The target is a fatty acid metabolism regulator protein from Mycobacteriaceae: MRSAETLTFTERARRAQIVAGAIEVLAGAGYPQTSLAKIAEHVGVAKSAVLYHFTSKTEVIESVMLEVFTRAATIIVPAVHAESTALARLTAYIRANIEFVASNRVAAIALLEIITGYRNQDGLRFDQAAAGVAPPAEFAAMDPEAIFTDGVATGEFESVSPRFMKNALRAALDGAVWELGHDPDYDATGYGEQLVDMFTKAVGVAP

The starting design is a 77-residue minibinder: GLTPEERKAEEAELKRALASLDRLKKDNEEYKGKAAEAKKKGDHTNYDISMFWVKLTAREIPITKERIAAIRARLAQ

Predicted complex (target, then binder):
């Protein structure tokens, strides 16, 4: 097995092509219907070409997650880091997530399929598996619980449950993915602005 | 050339990007250590998650370096 560091330019391009194809298959056919064979068919290559890069569906799924998380983090992390107050960070988090979903509709749908369908070798969802390893500080902005925690701790937000608020917000953001999956012309920006308004009221921004 | 306001914004963004790069490098090394520890224990779930972060930070480092170079190029005009 070769590491990513030893792959040629052509091999890296083929690996990226297969990951892009996997995203399409996940979004179109759903997680249970996604297989190495279906990915190979979609990309237009022999199954053996896929097997050269990926030994299992699990390995492909991990690479898809890495790709999609990178896209999301590239948008979301800088947007949140540019803001200083809890409300400004919350607003930036929501708007950046909507920007990610709107500009990466297919990838966002694929990620939602993985979240609901993927289990690791211990039977854990990705979020359950990840709970045992704190994320790097650079990517803490990808978890909005800290924004709610900080806002409550400083008195900027009313006393709300940060865990509950995080769960509600993440579910509402998935709603945008669902809408765009049904209707690619859905007004994701307007949806995001309604979320900003709703969560601003919900945290009861202190004067 | 950049206006004074645009230059100030670019300098602030450069400072944030440099800080990000430093954190990414530190995180990459830290999570390699966590992966090695998990492997030693036979904890394949924690190993896989630690390696996810190693791979993510490794991908973000060159992206962030390109961001820094672009900001520096704009400031040099």
């Amino acid at each position: 097995m070769r590491s990513a560091e030893t792959l040629t330019f052509t091999e890296r391009a083929r690996r990226a092509q297969i990951v892009a194809g996997a995203i399409e298959v996940l979004a179109g056919a759903g997680y249970p219907q996604t297989s190495l064979a279906k990915i190979a068919e979609h990309v237009g290559v022999a199954k053996s070409a896929v097997l050269y890069h990926f030994t299992s569906k699990t390995e492909v799924i991990e690479s898809v997650m890495l790709e999609v998380f990178t896209r999301a983090a590239t948008i979301i992390v800088p947007a949140v880091h540019a803001e200083s107050t809890a409300l400004a960070r919350l607003t930036a988090y929501i708007r950046a997530n909507i920007e990610f979903v709107a500009s990466n509709r297919v990838a966002a749908i694929a990620l939602l399929e993985i979240i609901t369908g993927y289990r690791n070798q211990d039977g854990l969802r990705f979020d359950q598996a990840a709970a045992g390893v704190a994320p790097p500080a650079e990517f803490a902005a990808m978890d909005p619980e800290a924004i709610f925690t900080d806002g409550v701790a400083t008195g900027e937000f009313e006393s709300v449950s940060p865990r509950f608020m995080k769960n509600a917000l993440r579910a509402a953001l998935d709603g945008a993915v669902w809408e765009l999956g049904h209707d690619p012309d859905y007004d994701a920006t307007g949806y995001g602005e309604q979320l900003v308004d709703m969560f601003t009221k919900a945290v009861g921004v202190a004067p | 050339g950049l206006t004074p306001e645009e230059r100030k914004a670019e300098e602030a963004e450069l400072k944030r990007a440099l800080a990000s790069l430093d954190r990414l490098k530190k995180d990459n090394e830290e999570y390699k250590g966590k992966a090695a520890e998990a492997k030693k224990k036979g904890d394949h779930t924690n190993y896989d998650i630690s390696m996810f972060w190693v791979k993510l930070t490794a991908r973000e480092i060159p992206i962030t370096k390109e961001r820094i170079a672009a900001i520096r190029a704009r400031l040099a005009q």

The site combines a helical face of the target, running from Glu62 to Thr74, with the stretch from Ala129 to Phe139, where a loop bearing Pro135 and Pro136 leads into another helix. The binder's second helix lays Ile49, Phe52, Trp53 and Leu56 across the nonpolar parts of this surface, while its first helix meets the loop and target Glu138. All complexes here are modeled, so every binding outcome is a prediction rather than a measurement.

Trial 1 combines p.Tyr31Trp and p.Lys55Trp in the binder and is computed to be strongly unfavorable. In the starting design, Tyr31 rests on target Val133 and Pro136 and hydrogen bonds to the loop backbone, while Lys55 lies against target Leu66. The variant cannot be placed reliably on the target, so its contacts cannot tell us which tryptophan is responsible.

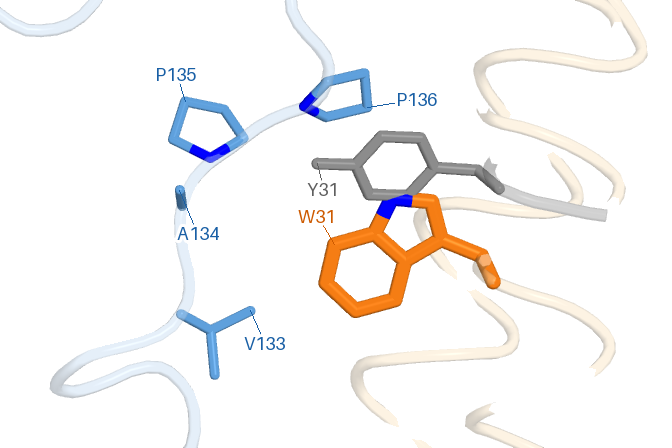
Binder p.Tyr31Trp, with the old side chain in gray, the new one in orange, and target Val133 through Pro136 in blue. Throughout, dashed lines are the polar contacts of just the one model drawn; a bond that most other predictions lack is treated as absent in the text.

In trial 2, p.Asn46Thr with p.Ile71Ala is computed to be neutral. Threonine touches target Val133 as asparagine does, and binder position 71 has no lasting contact either way.

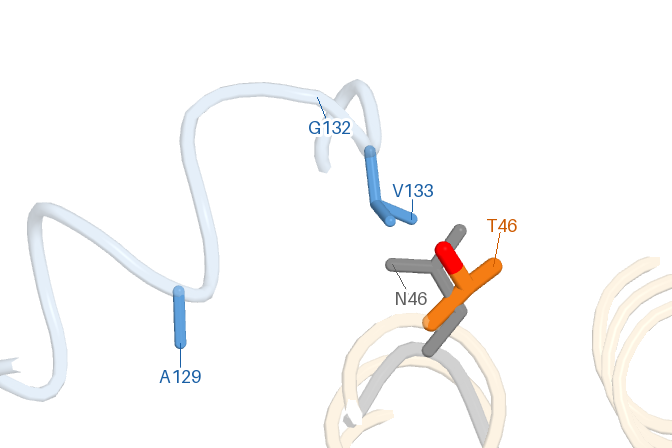
Binder p.Asn46Thr with target Ala129, Gly132 and Val133.

Trial 3 pairs p.Trp53Val with p.Arg59Trp, a combination computed to be highly unfavorable. Binder Trp53 normally spans target Phe69, Pro135, Pro136 and Phe139, and Arg59 forms a salt bridge to target Glu67 and a hydrogen bond to Thr70. No dependable complex emerges, plausibly because valine is too small to bridge the site, tryptophan cannot replace the charge, or both.

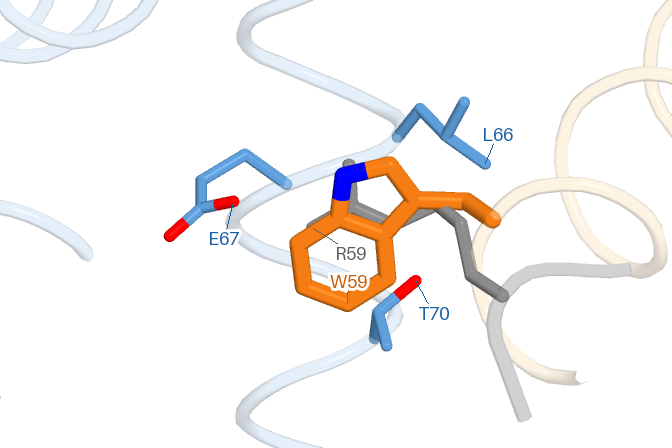
Binder p.Arg59Trp with target Leu66, Glu67 and Thr70.

For p.Asp27Met and p.Ser50Trp, in trial 4, the result is computed to be very unfavorable. Binder Asp27 sits on target Pro136 and hydrogen bonds to the backbone of Glu138, whereas methionine only leans on Glu138. Binder Trp50 finds no steady partner, and Tyr31 loses part of its hold on the loop. Either mutation could carry the cost.

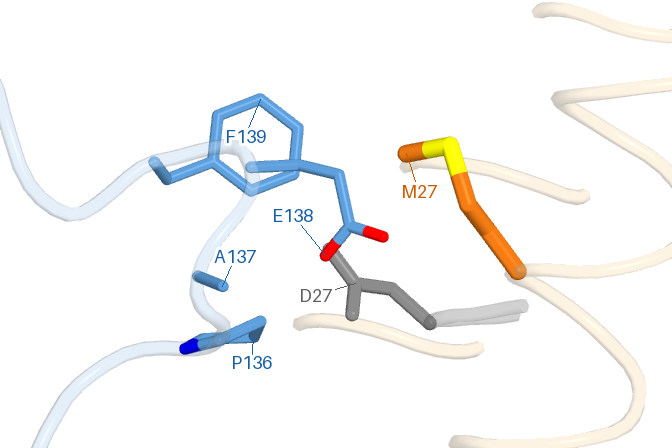
Binder p.Asp27Met with target Pro136 through Phe139.

Trial 5 makes p.Ser50Ala alone and is computed to leave binding about the same. Both small side chains merely graze target Val133.

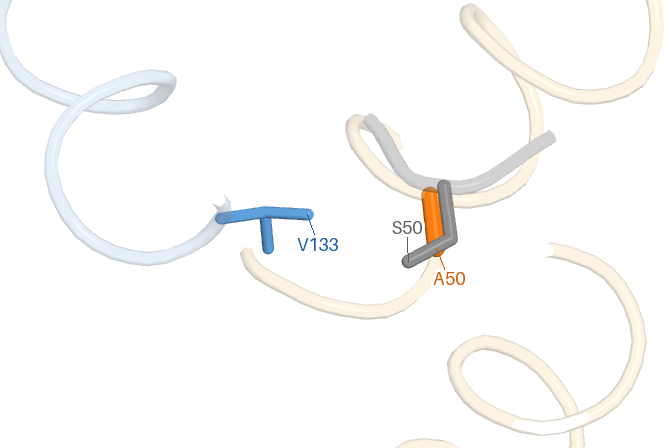
Binder p.Ser50Ala with target Val133.

Together, p.His44Tyr and p.Leu56Asn in trial 6 are computed to be strongly unfavorable. Binder His44 touches only target Gln121, but Leu56 nestles among target Leu66, Phe69, Thr70 and Phe139. The variant has no convincing bound arrangement. Burying a polar amide in that greasy patch is the likelier problem, though this pair does not isolate it.

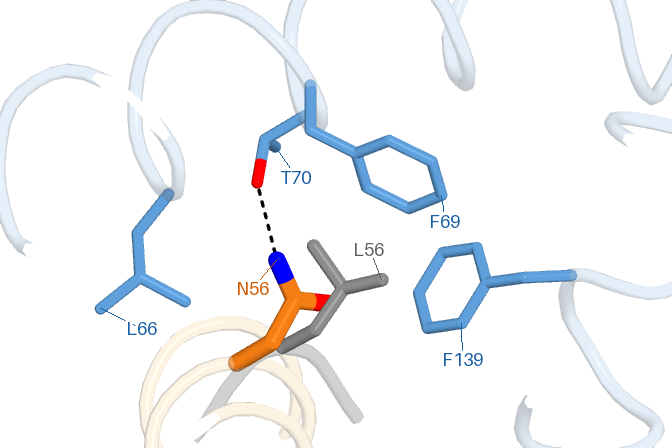
Binder p.Leu56Asn with target Leu66, Phe69, Thr70 and Phe139.

Trial 7, p.Thr45Arg plus p.Asn46Met, is computed to make little difference. Binder position 45 trades hydrogen bonds with target Asn120 and Asp122 for bonds to the backbone of Ala129 and Ala131, apparently an even exchange. Methionine keeps the contact with target Val133.

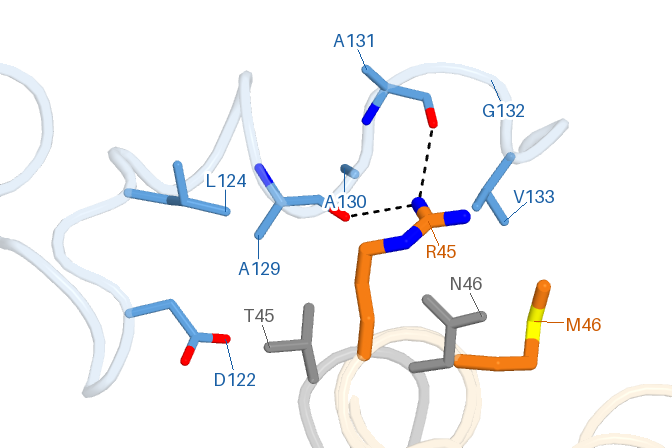
Binder p.Thr45Arg and p.Asn46Met with target Asp122, Leu124 and Ala129 through Val133.

With p.His44Ser and p.Asn46Lys, trial 8 is computed to be neutral. Serine largely lets go of target Gln121, and lysine takes over the contact with Val133. Binder His44 therefore looks dispensable, which adds to the suspicion on p.Leu56Asn in trial 6.

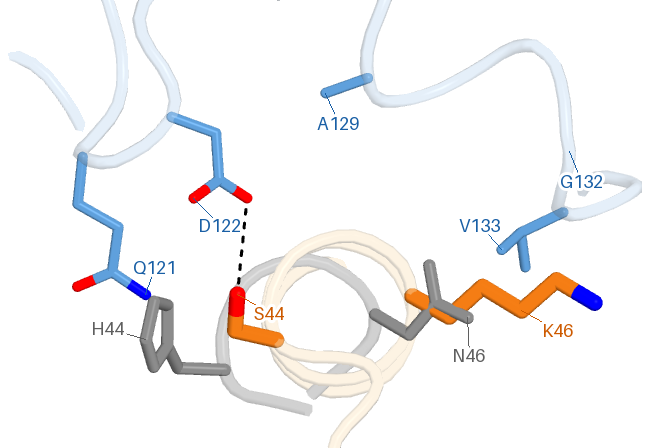
Binder p.Asn46Lys and p.His44Ser with target Gln121, Asp122, Ala129 and Val133.

Trial 9 introduces p.Arg16Ser and p.Asp27Leu and is computed to be very unfavorable. Serine gives up the arginine's contact with target Ala82. Leucine still rests on target Pro136, but its side chain cannot hydrogen bond to the Glu138 backbone, a loss shared with trial 4.

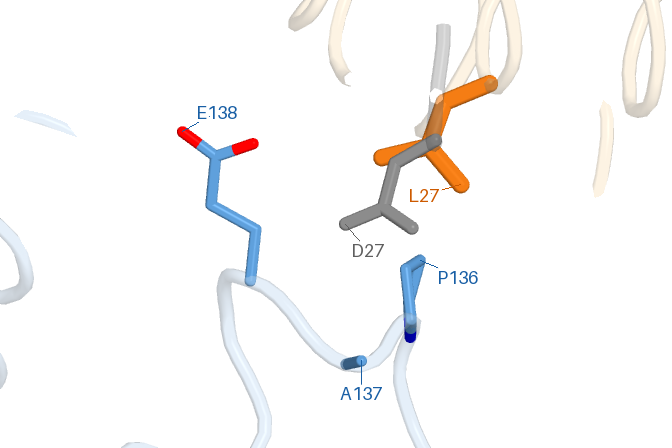
Binder p.Asp27Leu with target Pro136, Ala137 and Glu138.

In trial 10, p.Arg16Tyr and p.Leu24Glu are computed to be roughly neutral. Binder Leu24 lies against target Glu138 and Phe139, and glutamate forfeits that packing while putting like charges close together. The contacts do not explain why this is tolerated. Tyrosine also drops the contact with target Ala82, suggesting that trial 9 suffers mainly at binder position 27.

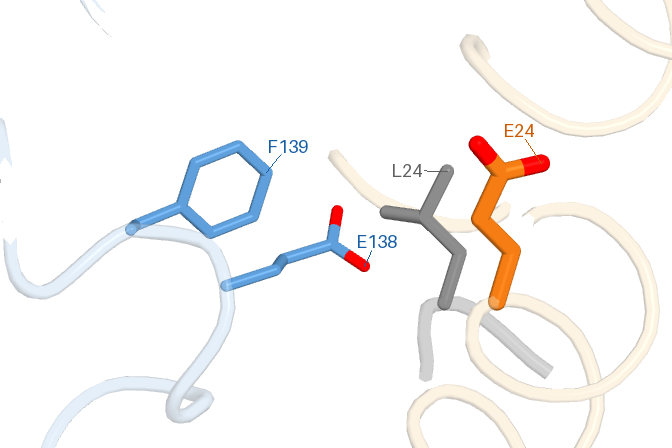
Binder p.Leu24Glu with target Glu138 and Phe139.

The trial 11 pair, p.Asp27Phe and p.Leu56Tyr, is computed to be highly unfavorable. Phenylalanine covers target Pro136 and Glu138 without the aspartate's backbone hydrogen bond. Tyrosine keeps target Leu66 and Phe139 but loses Phe69 and Thr70, perhaps because a flat ring fits less well than branched leucine. The starting design is still the running best.

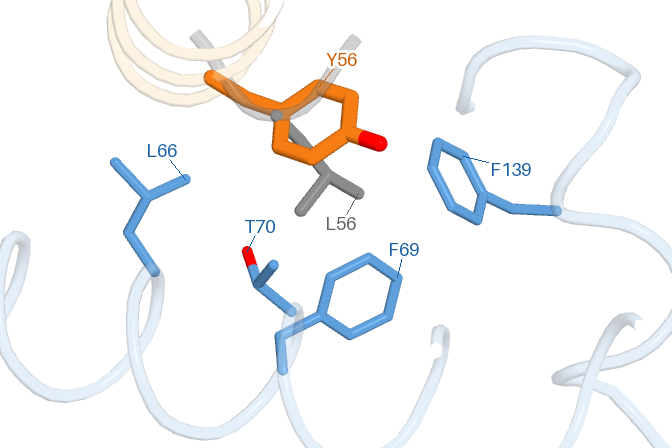
Binder p.Leu56Tyr with target Leu66, Phe69, Thr70 and Phe139.

Trial 12 takes p.Tyr31Trp alone, which is computed to be favorable and becomes the running best. Tryptophan stays on target Val133 and Pro136 but gives up the tyrosine's hydrogen bonds to the Ala134 and Pro135 backbone. Nearby, binder Asp27 gains packing and a backbone hydrogen bond with target Ala137, although the binder's second helix sheds some contacts. The broader indole may seat the first helix better on the loop. Trial 1's outcome now points to p.Lys55Trp, alone or in combination.

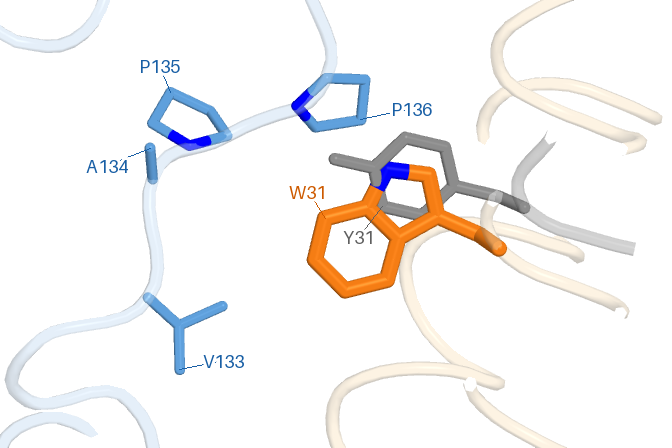
Binder p.Tyr31Trp with target Val133, Ala134, Pro135 and Pro136.

On this Trp31 background, p.Asp27Asn in trial 13 is computed to be unfavorable. Asparagine still touches target Pro136 but loses the hydrogen bonds to the Ala137 and Glu138 backbone. Those residues begin a helix, where free backbone NH groups welcome a carboxylate. Such capping would explain why even a similarly shaped amide falls short, and it fits the methionine, leucine and phenylalanine variants too.

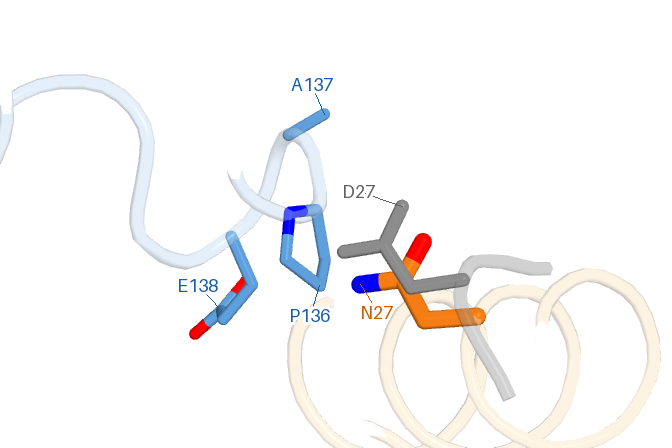
Binder p.Asp27Asn with target Pro136, Ala137 and Glu138.

Trial 14, p.Asn46Lys, is computed to be neutral and is not kept. In this background, both side chains only brush target Val133.

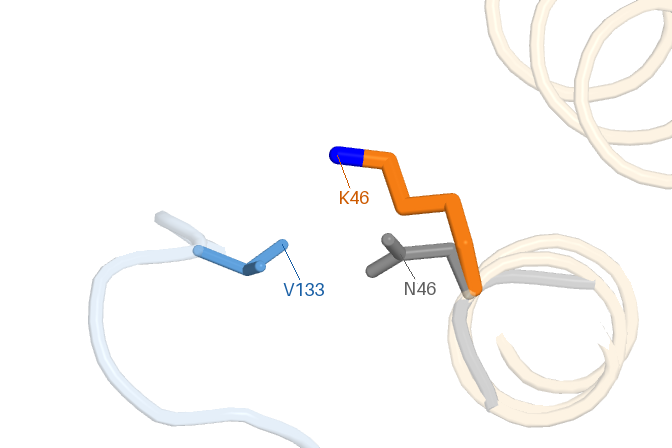
Binder p.Asn46Lys with target Val133.

Trial 15 adds p.Ser50Ala and p.Glu60Gln, is computed to be strongly favorable, and becomes the running best. Binder Glu60 hydrogen bonds to target Thr70; glutamine bonds to the Thr70 backbone and to Thr74, and also lies against Phe139. Elsewhere, binder Trp53 gains contact with target Phe139 and binder Arg23 with target His81, while some contacts around target Asn120 and Gln121 go. Position 50 makes no steady contact, and its alanine is neutral in trial 5, so glutamine probably drives the gain. Its amide can donate a hydrogen bond to a backbone carbonyl, as a carboxylate cannot, and should be cheaper to bury.

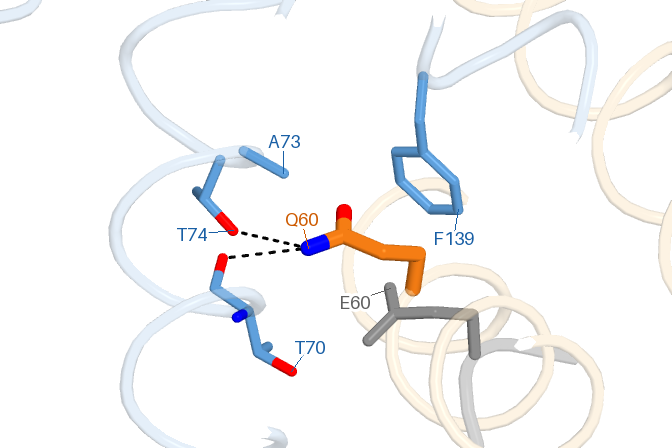
Binder p.Glu60Gln with target Thr70, Ala73, Thr74 and Phe139.

The best design overall carries p.Tyr31Trp, p.Ser50Ala and p.Glu60Gln, and is computed to be far more favorable than the start: GLTPEERKAEEAELKRALASLDRLKKDNEEWKGKAAEAKKKGDHTNYDIAMFWVKLTARQIPITKERIAAIRARLAQ

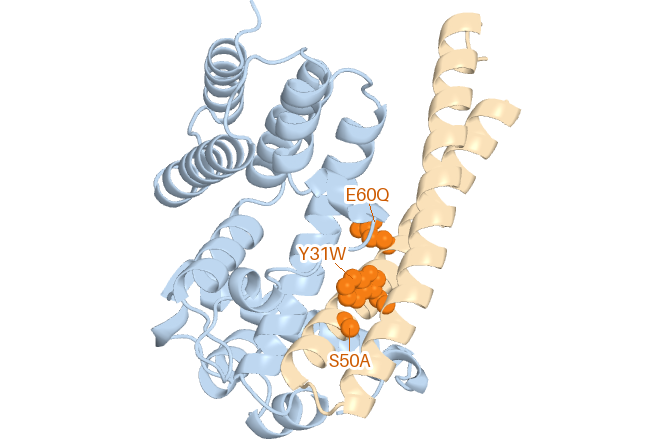
The whole final complex, with the target in pale blue, the binder in pale orange, and side chains that differ from the start as orange spheres.

Against this target, the predictions favor a nonpolar core of binder Phe52, Trp53 and Leu56 over target Leu66, Phe69, the loop prolines and Phe139. Around it they favor aspartate at binder position 27 for the exposed target backbone, tryptophan at 31 against the loop, and a neutral amide at 60 facing target Thr70 and Thr74, with binder Arg59 still paired to target Glu67. Binder positions 44 to 46 accept varied side chains with little predicted effect. The clearest thing to avoid is losing the carboxylate at 27. On the weaker evidence of paired mutations, the predictions also discourage shrinking Trp53, making Leu56 polar or aromatic, and placing tryptophan at 55 or 59.